# Recognition of OBP19 by a helical minibinder

The target is OBP19 from Syrphini hoverflies: MKNIVSLLIALGSWQFIEAMTESEAIGALEGFGDKCEPKPNEDDYKNIVRNTEDVPQSTKCFRLCLMEQMDLIVDNCKLDGEKLTDLLTMAFDGKEEETAEIANHCNLKVECTDKCDAAHAHSMCILNQMKIKKWPLPELEEDSKQ

The starting binder has 76 residues: MTKREKMQKLRAKIRRRARKLAKKMMKEAGVDGLSEEEKRELLEETTAALTAFGLILELTYRNYQRGLNGEAAEEA

Modelled complex:
Amino acid sequence: MKNIVSLLIALGSWQFIEAMTESEAIGALEGFGDKCEPKPNEDDYKNIVRNTEDVPQSTKCFRLCLMEQMDLIVDNCKLDGEKLTDLLTMAFDGKEEETAEIANHCNLKVECTDKCDAAHAHSMCILNQMKIKKWPLPELEEDSKQ
Amino acid sequence: MTKREKMQKLRAKIRRRARKLAKKMMKEAGVDGLSEEEKRELLEETTAALTAFGLILELTYRNYQRGLNGEAAEEA
């Protein structure tokens, strides 16, 4: 029953977790992946969590499925800038304006010749723009201000 | 601040923002037909799922940067 897992979380099991592990991330993604058609294989999960740039088509299609479930990518392979902002600003401080800029940039750059290819290209475009704009790792943000 | 304290603070921040997003999603989906208990349960479940996703976003961005193999961006 889910209640046992929720109770363990409420009892402070988080005291032993410094950061989400790859295995925990894969486990969390399985709930989304189980809804995908075709279903992702084990390597697809690893590729998503590791953010491997050169991946097979099955991984690209898994990413499309994830982005569609979160309403991030819509008809004609376009990013929804509002949804992208909602998701990214959970982890990254004060990036609302820059996220809108990233969505606009990537929407102009990524072509919709194959939906799976486009989803992967959007993901790489977003990550590259975050790097170009020097988004800090969230845990390092406080150190950079010192 | 220790690494453990930094990660606890990050998780708490992500959870707080995930809870705000969960409430927004519930408002947009329309939950007026649910009891207060059902709303509370849905909010907790949605918050937990979004918190996990937010932590996955941090992990995957860290992995993306590490995949560049520590090459520092040279200042222009």

Two binder helices cover the site. Helix 1 crosses the target's M90 and A91 and a charged border that includes E82, K83, D86 and D93. Helix 2 lies against a largely nonpolar surface formed by target residues such as M20, L29, V49, M70, L88, F92 and W135.

Every structure here, and every gain, loss or tie, is a computational estimate rather than a measurement. Each mutant is compared with the parent, the best design up to that point. Mutations always refer to the binder.

## The margins of the site

Introducing R11K+L68Q into the binder leaves its predicted affinity about the same, and the parent is retained. K11 in helix 1 rests on target I17, where arginine had no stable partner. Loop residue Q68 keeps leucine's contact with target K131 and adds a hydrogen bond to target E53. These peripheral additions bring no clear advantage.

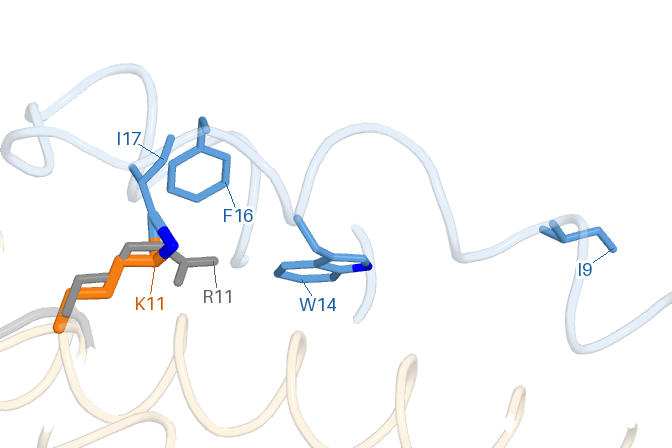
R11K near target I9, W14, F16 and I17, with the old side chain gray, the new one orange and target residues blue. Each close-up shows one of several predicted models, with close polar atoms joined by dashes; only those that persist from model to model count as bonds in the text.

Looking at E45D+Y64R, the predicted binding verdict is unfavorable. Y64, near the end of helix 2, lies across target N51, L127, N128 and K131. Arginine keeps N51 and forms a salt bridge with target E53, but leaves the other residues, a trade that may not repay the lost packing. D45 only grazes target L8, where glutamate had no steady contact.

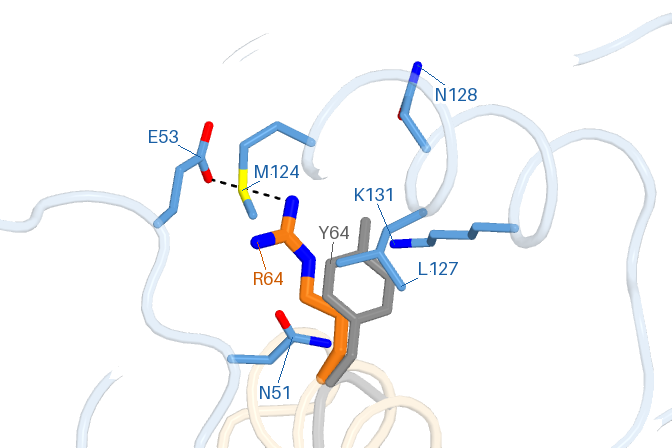
Y64R beside target N51, E53, L127, N128 and K131.

## The central surface around target M90

For R17F+L55F+L59N+Y64D, the computed effect on binding is strongly unfavorable, and no reliable complex emerges. In the parent, R17 hydrogen-bonds to the backbone of target T89, lies against M90 and pairs with D93. Phenylalanine cannot make those polar bonds. The other mutations alter the binder's packing against target M20, V49 and the L127 patch, so no single cause can be assigned.

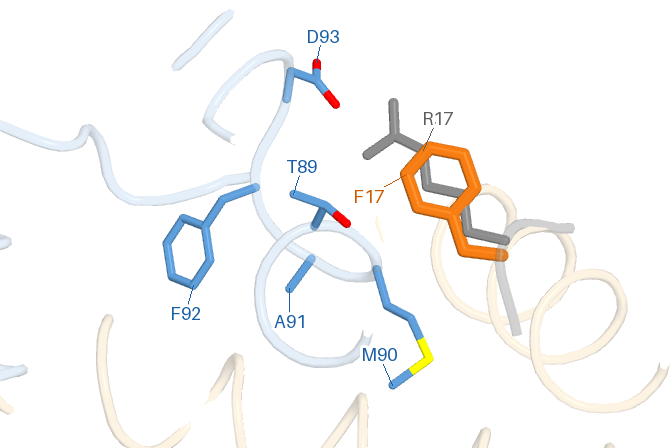
R17F overlaid on the parent complex, beside target T89, M90 and D93.

Introducing M7F+A18L+L50A+F53L sharply lowers predicted affinity, again leaving the binding mode uncertain. In the parent, L50 covers target M90 and F53 meets target M70 and L87. Shrinking both could leave a hollow under helix 2. Meanwhile, M7 and A18, which only brush target E139 and M90 respectively, become bulkier.

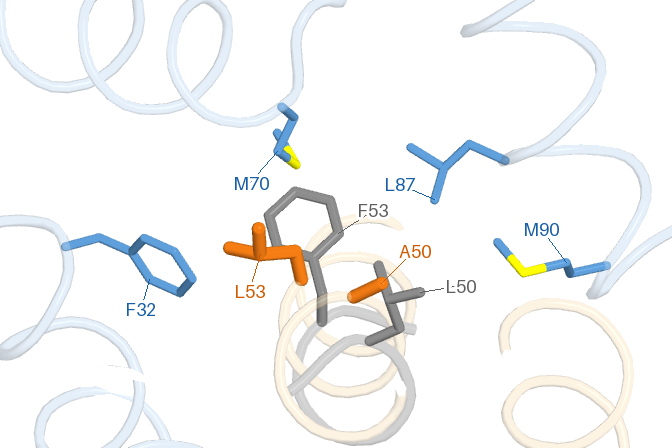
F53L and L50A facing target F32, M70, L87 and M90.

## Helix 2 and its neighbors

The predicted verdict on L21M+E28K+E58F+L59D is unfavorable. M21 preserves the contacts with target D86 and M90, but K28 turns a salt bridge with target K83 into a meeting of like charges. F58 escapes the negative charge of target E139 and moves from P138 to A19 and L137. D59 exchanges target V49 for A19. The binder shifts, and its T60 and N63 lose backbone hydrogen bonds to the target, which may compound the charge reversal.

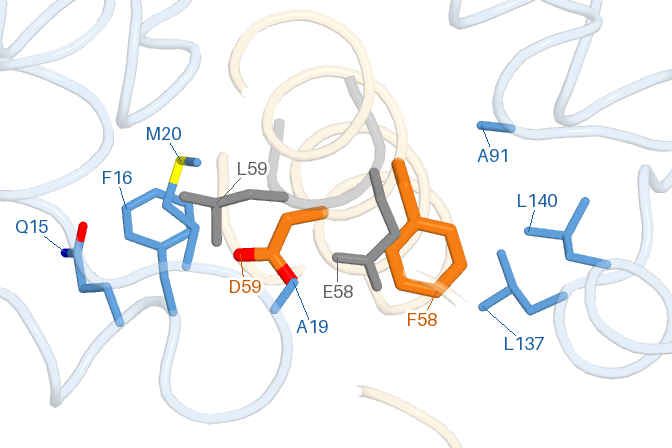
E58F and L59D among target residues including A19, M20 and L137.

For M7R+E44R+L59R+Y64Q, the computed effect is favorable, and this mutant becomes the parent. None of the new arginines has a steady target contact. Position 59 gives up target V49, and Q64 keeps only L127 from tyrosine's broad footprint. The binder settles differently, bringing its L57 against target F92 and its Y61 against target K131, while its I56 leaves target L29. The new seating may matter, but the mutated residues' own contacts do not explain the gain.

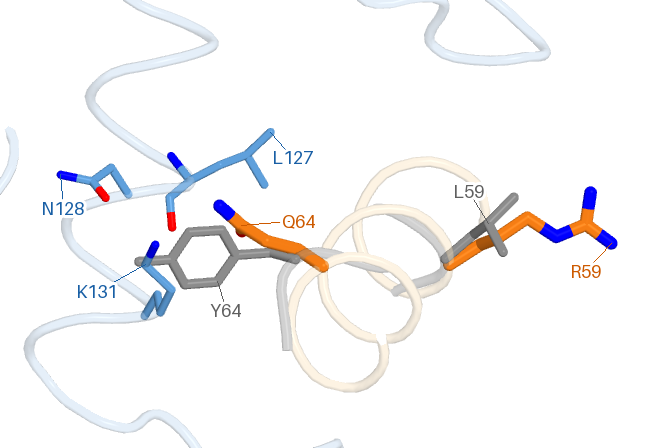
Y64Q and L59R, with the old binder overlaid on the new complex and target L127, N128 and K131 drawn.

Introducing K6R+L50M+I56P+L68R greatly reduces predicted affinity, with no dependable placement on the target. Proline is the chief suspect: it removes a backbone hydrogen-bond donor within helix 2, where I56 now meets target V49. However, the mutant also alters L50, which rests on target M70 and M90, L68 on target K131, and the lightly engaged K6.

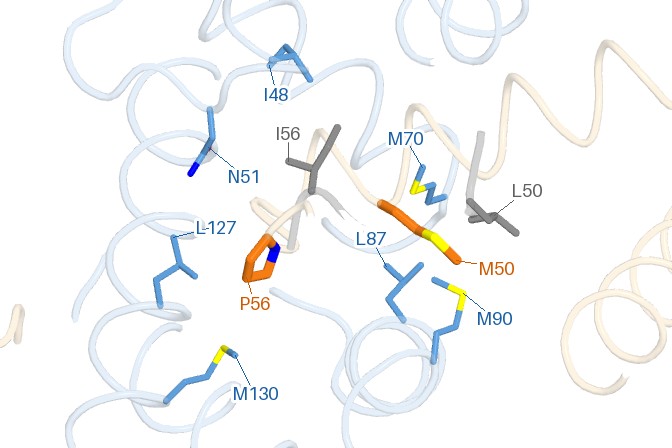
I56P and L50M overlaid on the parent complex, near target N51, M70, L87 and M90.

Looking at K6M+L10F+R17E+A18H, the predicted verdict is strongly unfavorable, and the complex cannot be modelled with confidence. R17E would put a negative charge beside target D93 in place of a salt bridge. Larger residues replace L10, against target P138 and E139, and A18, at the edge of target M90. K6M removes a positive charge near target E139 and E142. Repulsion and crowding are both plausible.

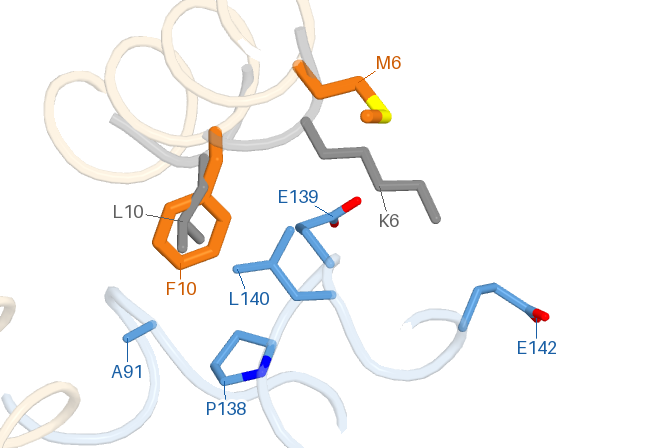
L10F and K6M overlaid on the parent complex, near target P138, E139 and E142.

For A48E+Q64F, the computed effect on binding is unfavorable. F64 recovers the footprint that tyrosine had on target N51, L127, N128 and K131, yet the binder shifts and its L57 trades target F92 for L87. Position 48 goes from grazing target A28 to grazing W14 and Q15. A broader contact at position 64 therefore does not guarantee a better design.

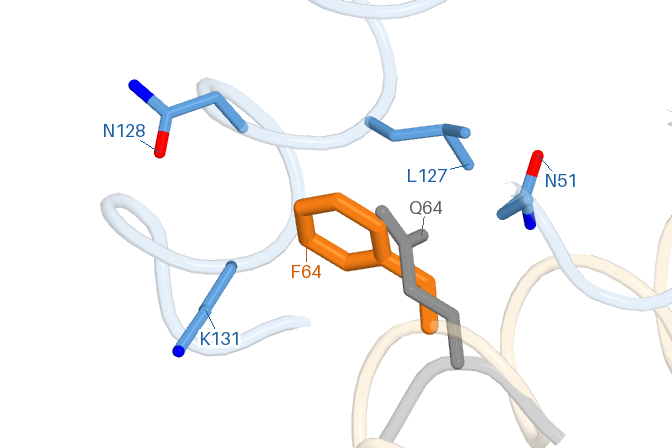
Q64F beside target N51, L127, N128 and K131, with the old binder overlaid on the new complex.

## The target's C-terminal stretch and the nonpolar floor

Introducing K6R+F53M raises predicted affinity, and both mutations pass into the new parent. Lysine only brushed target E139 and E142, whereas R6 lies along E139, L140 and D143 and forms salt bridges with both acids. The binder's R7 now pairs with target E139 too. F53 had no steady contact in the outgoing parent, while flexible M53 reaches target F32 and M70. Either change could account for the gain. K6R also appeared in the mutant carrying I56P, so its companions probably caused that loss.

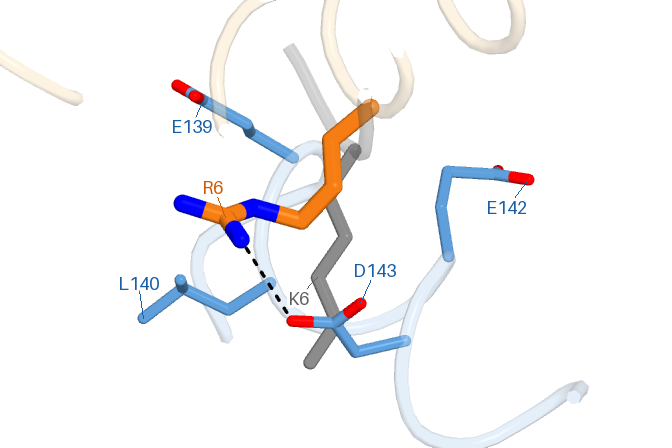
K6R beside target E139, L140, E142 and D143.

The predicted verdict on Q8K+K9R is neutral, so the parent stays. K8 loses glutamine's slight contact with target E18. R9 packs against target E142, which lysine only skimmed, and R6 also reaches that residue. Neither mutated residue forms a salt bridge, and the extra positive charge shows no clear benefit.

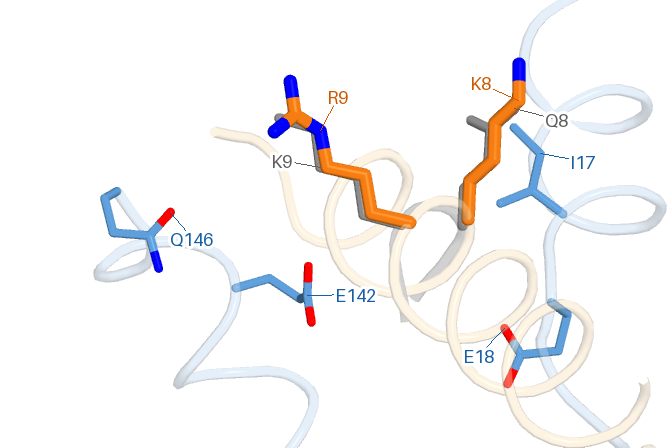
K9R and Q8K near target I17, E18, E142 and Q146.

For R6H+I14Y+I56L+Q65R, the computed effect is strongly unfavorable. Histidine, shorter and mostly uncharged, keeps target L140 but loses the salt bridges to E139 and D143. Y14 retains target M90 and A91, while L56 holds target L29 but loses M20 and A25. R65 exchanges packing on target L137 for a hydrogen bond to the W135 backbone. The binder shifts, and weaker attachment of both helices may explain the size of the loss.

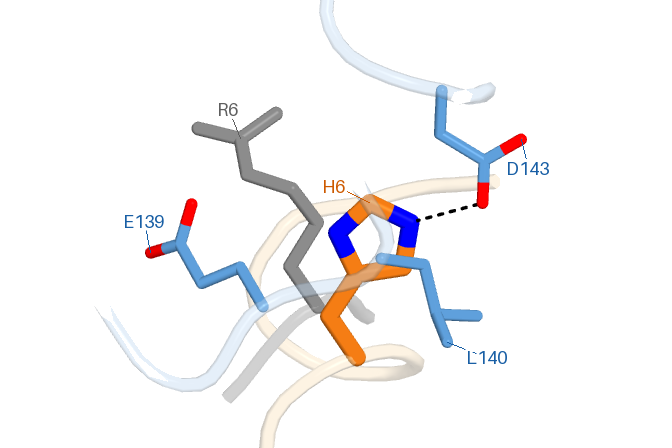
R6H facing target E139, L140 and D143.

Introducing R6K+Q8E+A49M+R59L lowers predicted affinity. Although still positive, K6 only grazes target E139, and R7 loses its salt bridge there as well. In the current parent, R59 hydrogen-bonds to the backbones of target M20 and V49, whereas leucine merely packs against V49. M49 keeps alanine's contact with target F32, and E8 drifts away from target E18. The result suggests that arginine's reach and hydrogen bonding matter at one or both of positions 6 and 59.

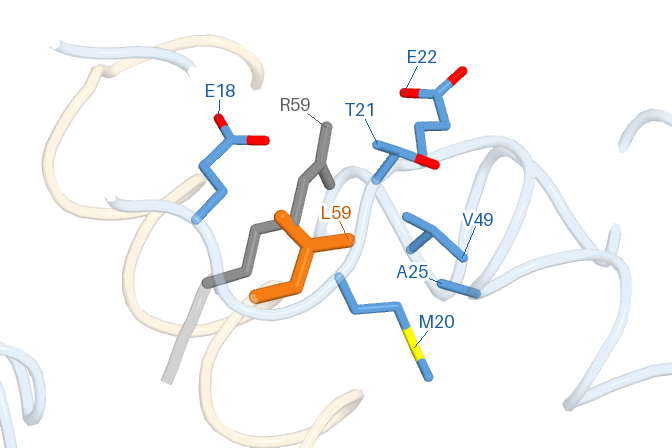
R59L near target M20, E22, A25 and V49.

## Polar contacts along both helices

Looking at L10H+R17H+E28W+Q64M, the predicted verdict is strongly unfavorable. H17 still touches target M90 but loses the bonds to T89 and D93. W28 rests on target K83 without glutamate's salt bridge, and H10 keeps target P138 but not E139. M64 meets target L127 as glutamine did. Helix 1 thus retains some packing while shedding polar bonds, a likely source of the decline.

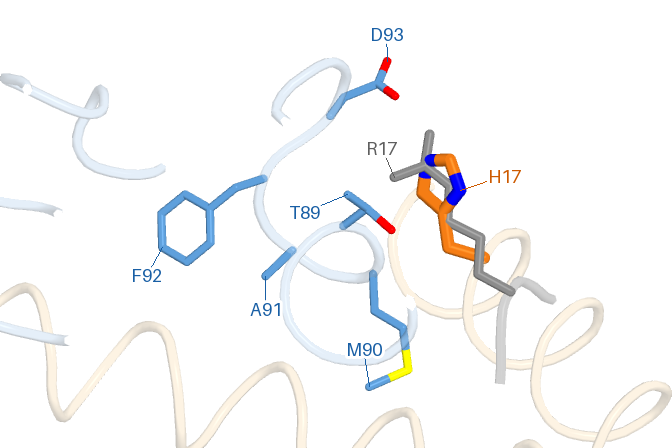
R17H beside target T89, M90 and D93.

For K3E+R59F, the computed effect on binding is unfavorable. F59 spreads over target M20, T21, E22, A25 and V49, but its ring cannot reproduce arginine's hydrogen bonds. E3 loses lysine's faint contact with target E139 and brings negative charge toward an acidic region. As the binder shifts, R6 loses target L140 and D143. The added packing apparently fails to offset these changes.

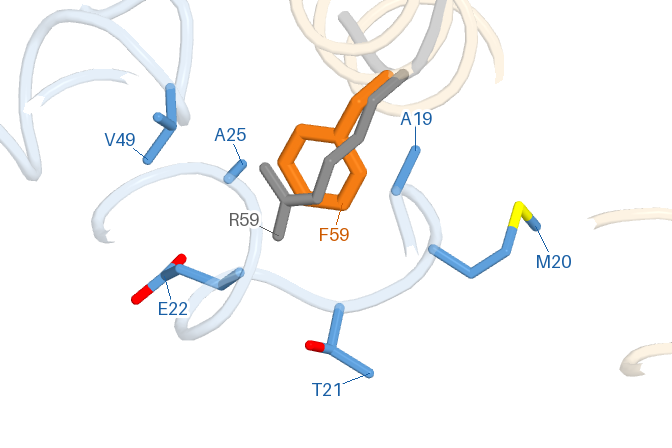
R59F against target M20, T21, E22, A25 and V49.

Introducing K24H+L57Y+E58D+Q65G markedly lowers predicted affinity. H24 forfeits the salt bridges with target E82 and D86. Y57 keeps target L88 but exchanges F92 for L127. G65 loses target L137 and may also loosen the helix. D58 stays on target P138 and is no longer close to E139, but any relief from repulsion appears outweighed.

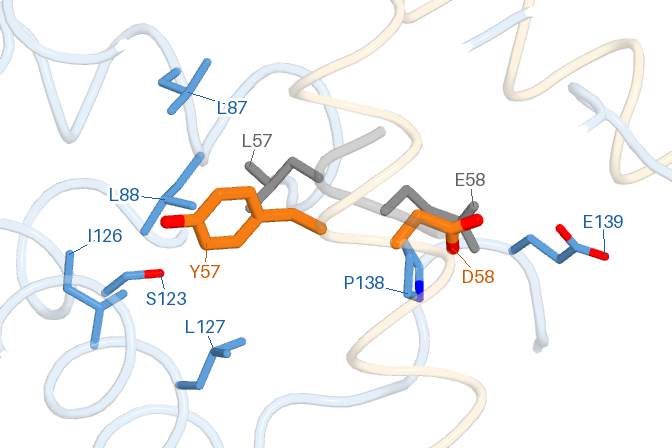
L57Y and E58D near target L88, L127, P138 and E139.

The predicted verdict on R11E+N69E is unfavorable. R11 only brushes target I17 and E18, and N69 only skims target R50 and N51. Neither glutamate finds a steady partner. The binder shifts and its L10 loses target E139. These small changes explain little, although added negative charge may be unwelcome near the target's acidic residues.

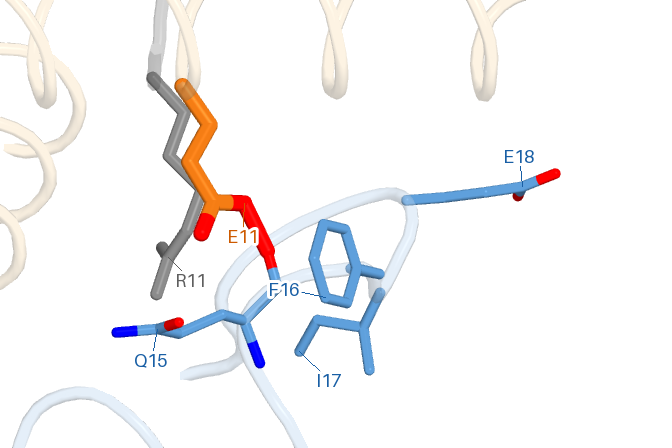
R11E near target Q15, F16, I17 and E18.

## What OBP19 asks of a binder

The best design carries K6R+M7R+E44R+F53M+L59R+Y64Q. Its predicted binding is far better than that of the starting design, and its interface is modelled with confidence: MTKRERRQKLRAKIRRRARKLAKKMMKEAGVDGLSEEEKRELLRETTAALTAMGLILERTYRNQQRGLNGEAAEEA

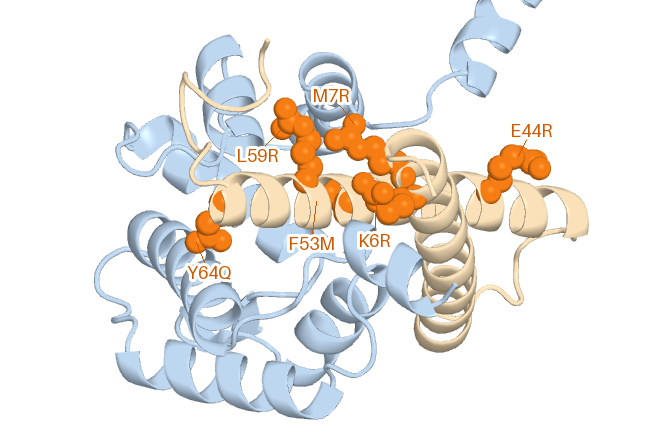
The final complex, with the target pale blue, the binder pale orange and side chains that differ from the start as orange spheres.

On helix 1, the predictions favor long, positive side chains facing the target's acids. R6 and R7 pair with target E139, and R6 also with D143. K13 and R17 pair with target D93, and K24 with target E82 and D86. The charge requirement reverses at E28, which faces target K83. Between these positions, binder L10, I14 and L21 supply nonpolar packing around target P138, A91 and M90.

On helix 2, they favor a nonpolar face: L50 on target M90, M53 on F32 and M70, I56 on M20, A25 and L29, and L57 on L88 and F92. Binder Y61 combines aromatic packing with hydrogen bonds to the backbones of target M130 and W135. Alongside it, R59 bonds to the target backbone, R62 pairs with target E139, and Q64 rests on target L127.

The predictions argue against replacing R17, exchanging the arginines at 6 and 59 for residues that lose their bonds, adding acids near the start of helix 1, or putting proline within helix 2. Aromatic rings at 59 or 64 touch more of the target without improving the designs that carry them. Because every mutant combines mutations, these preferences remain inferences from the combinations tried.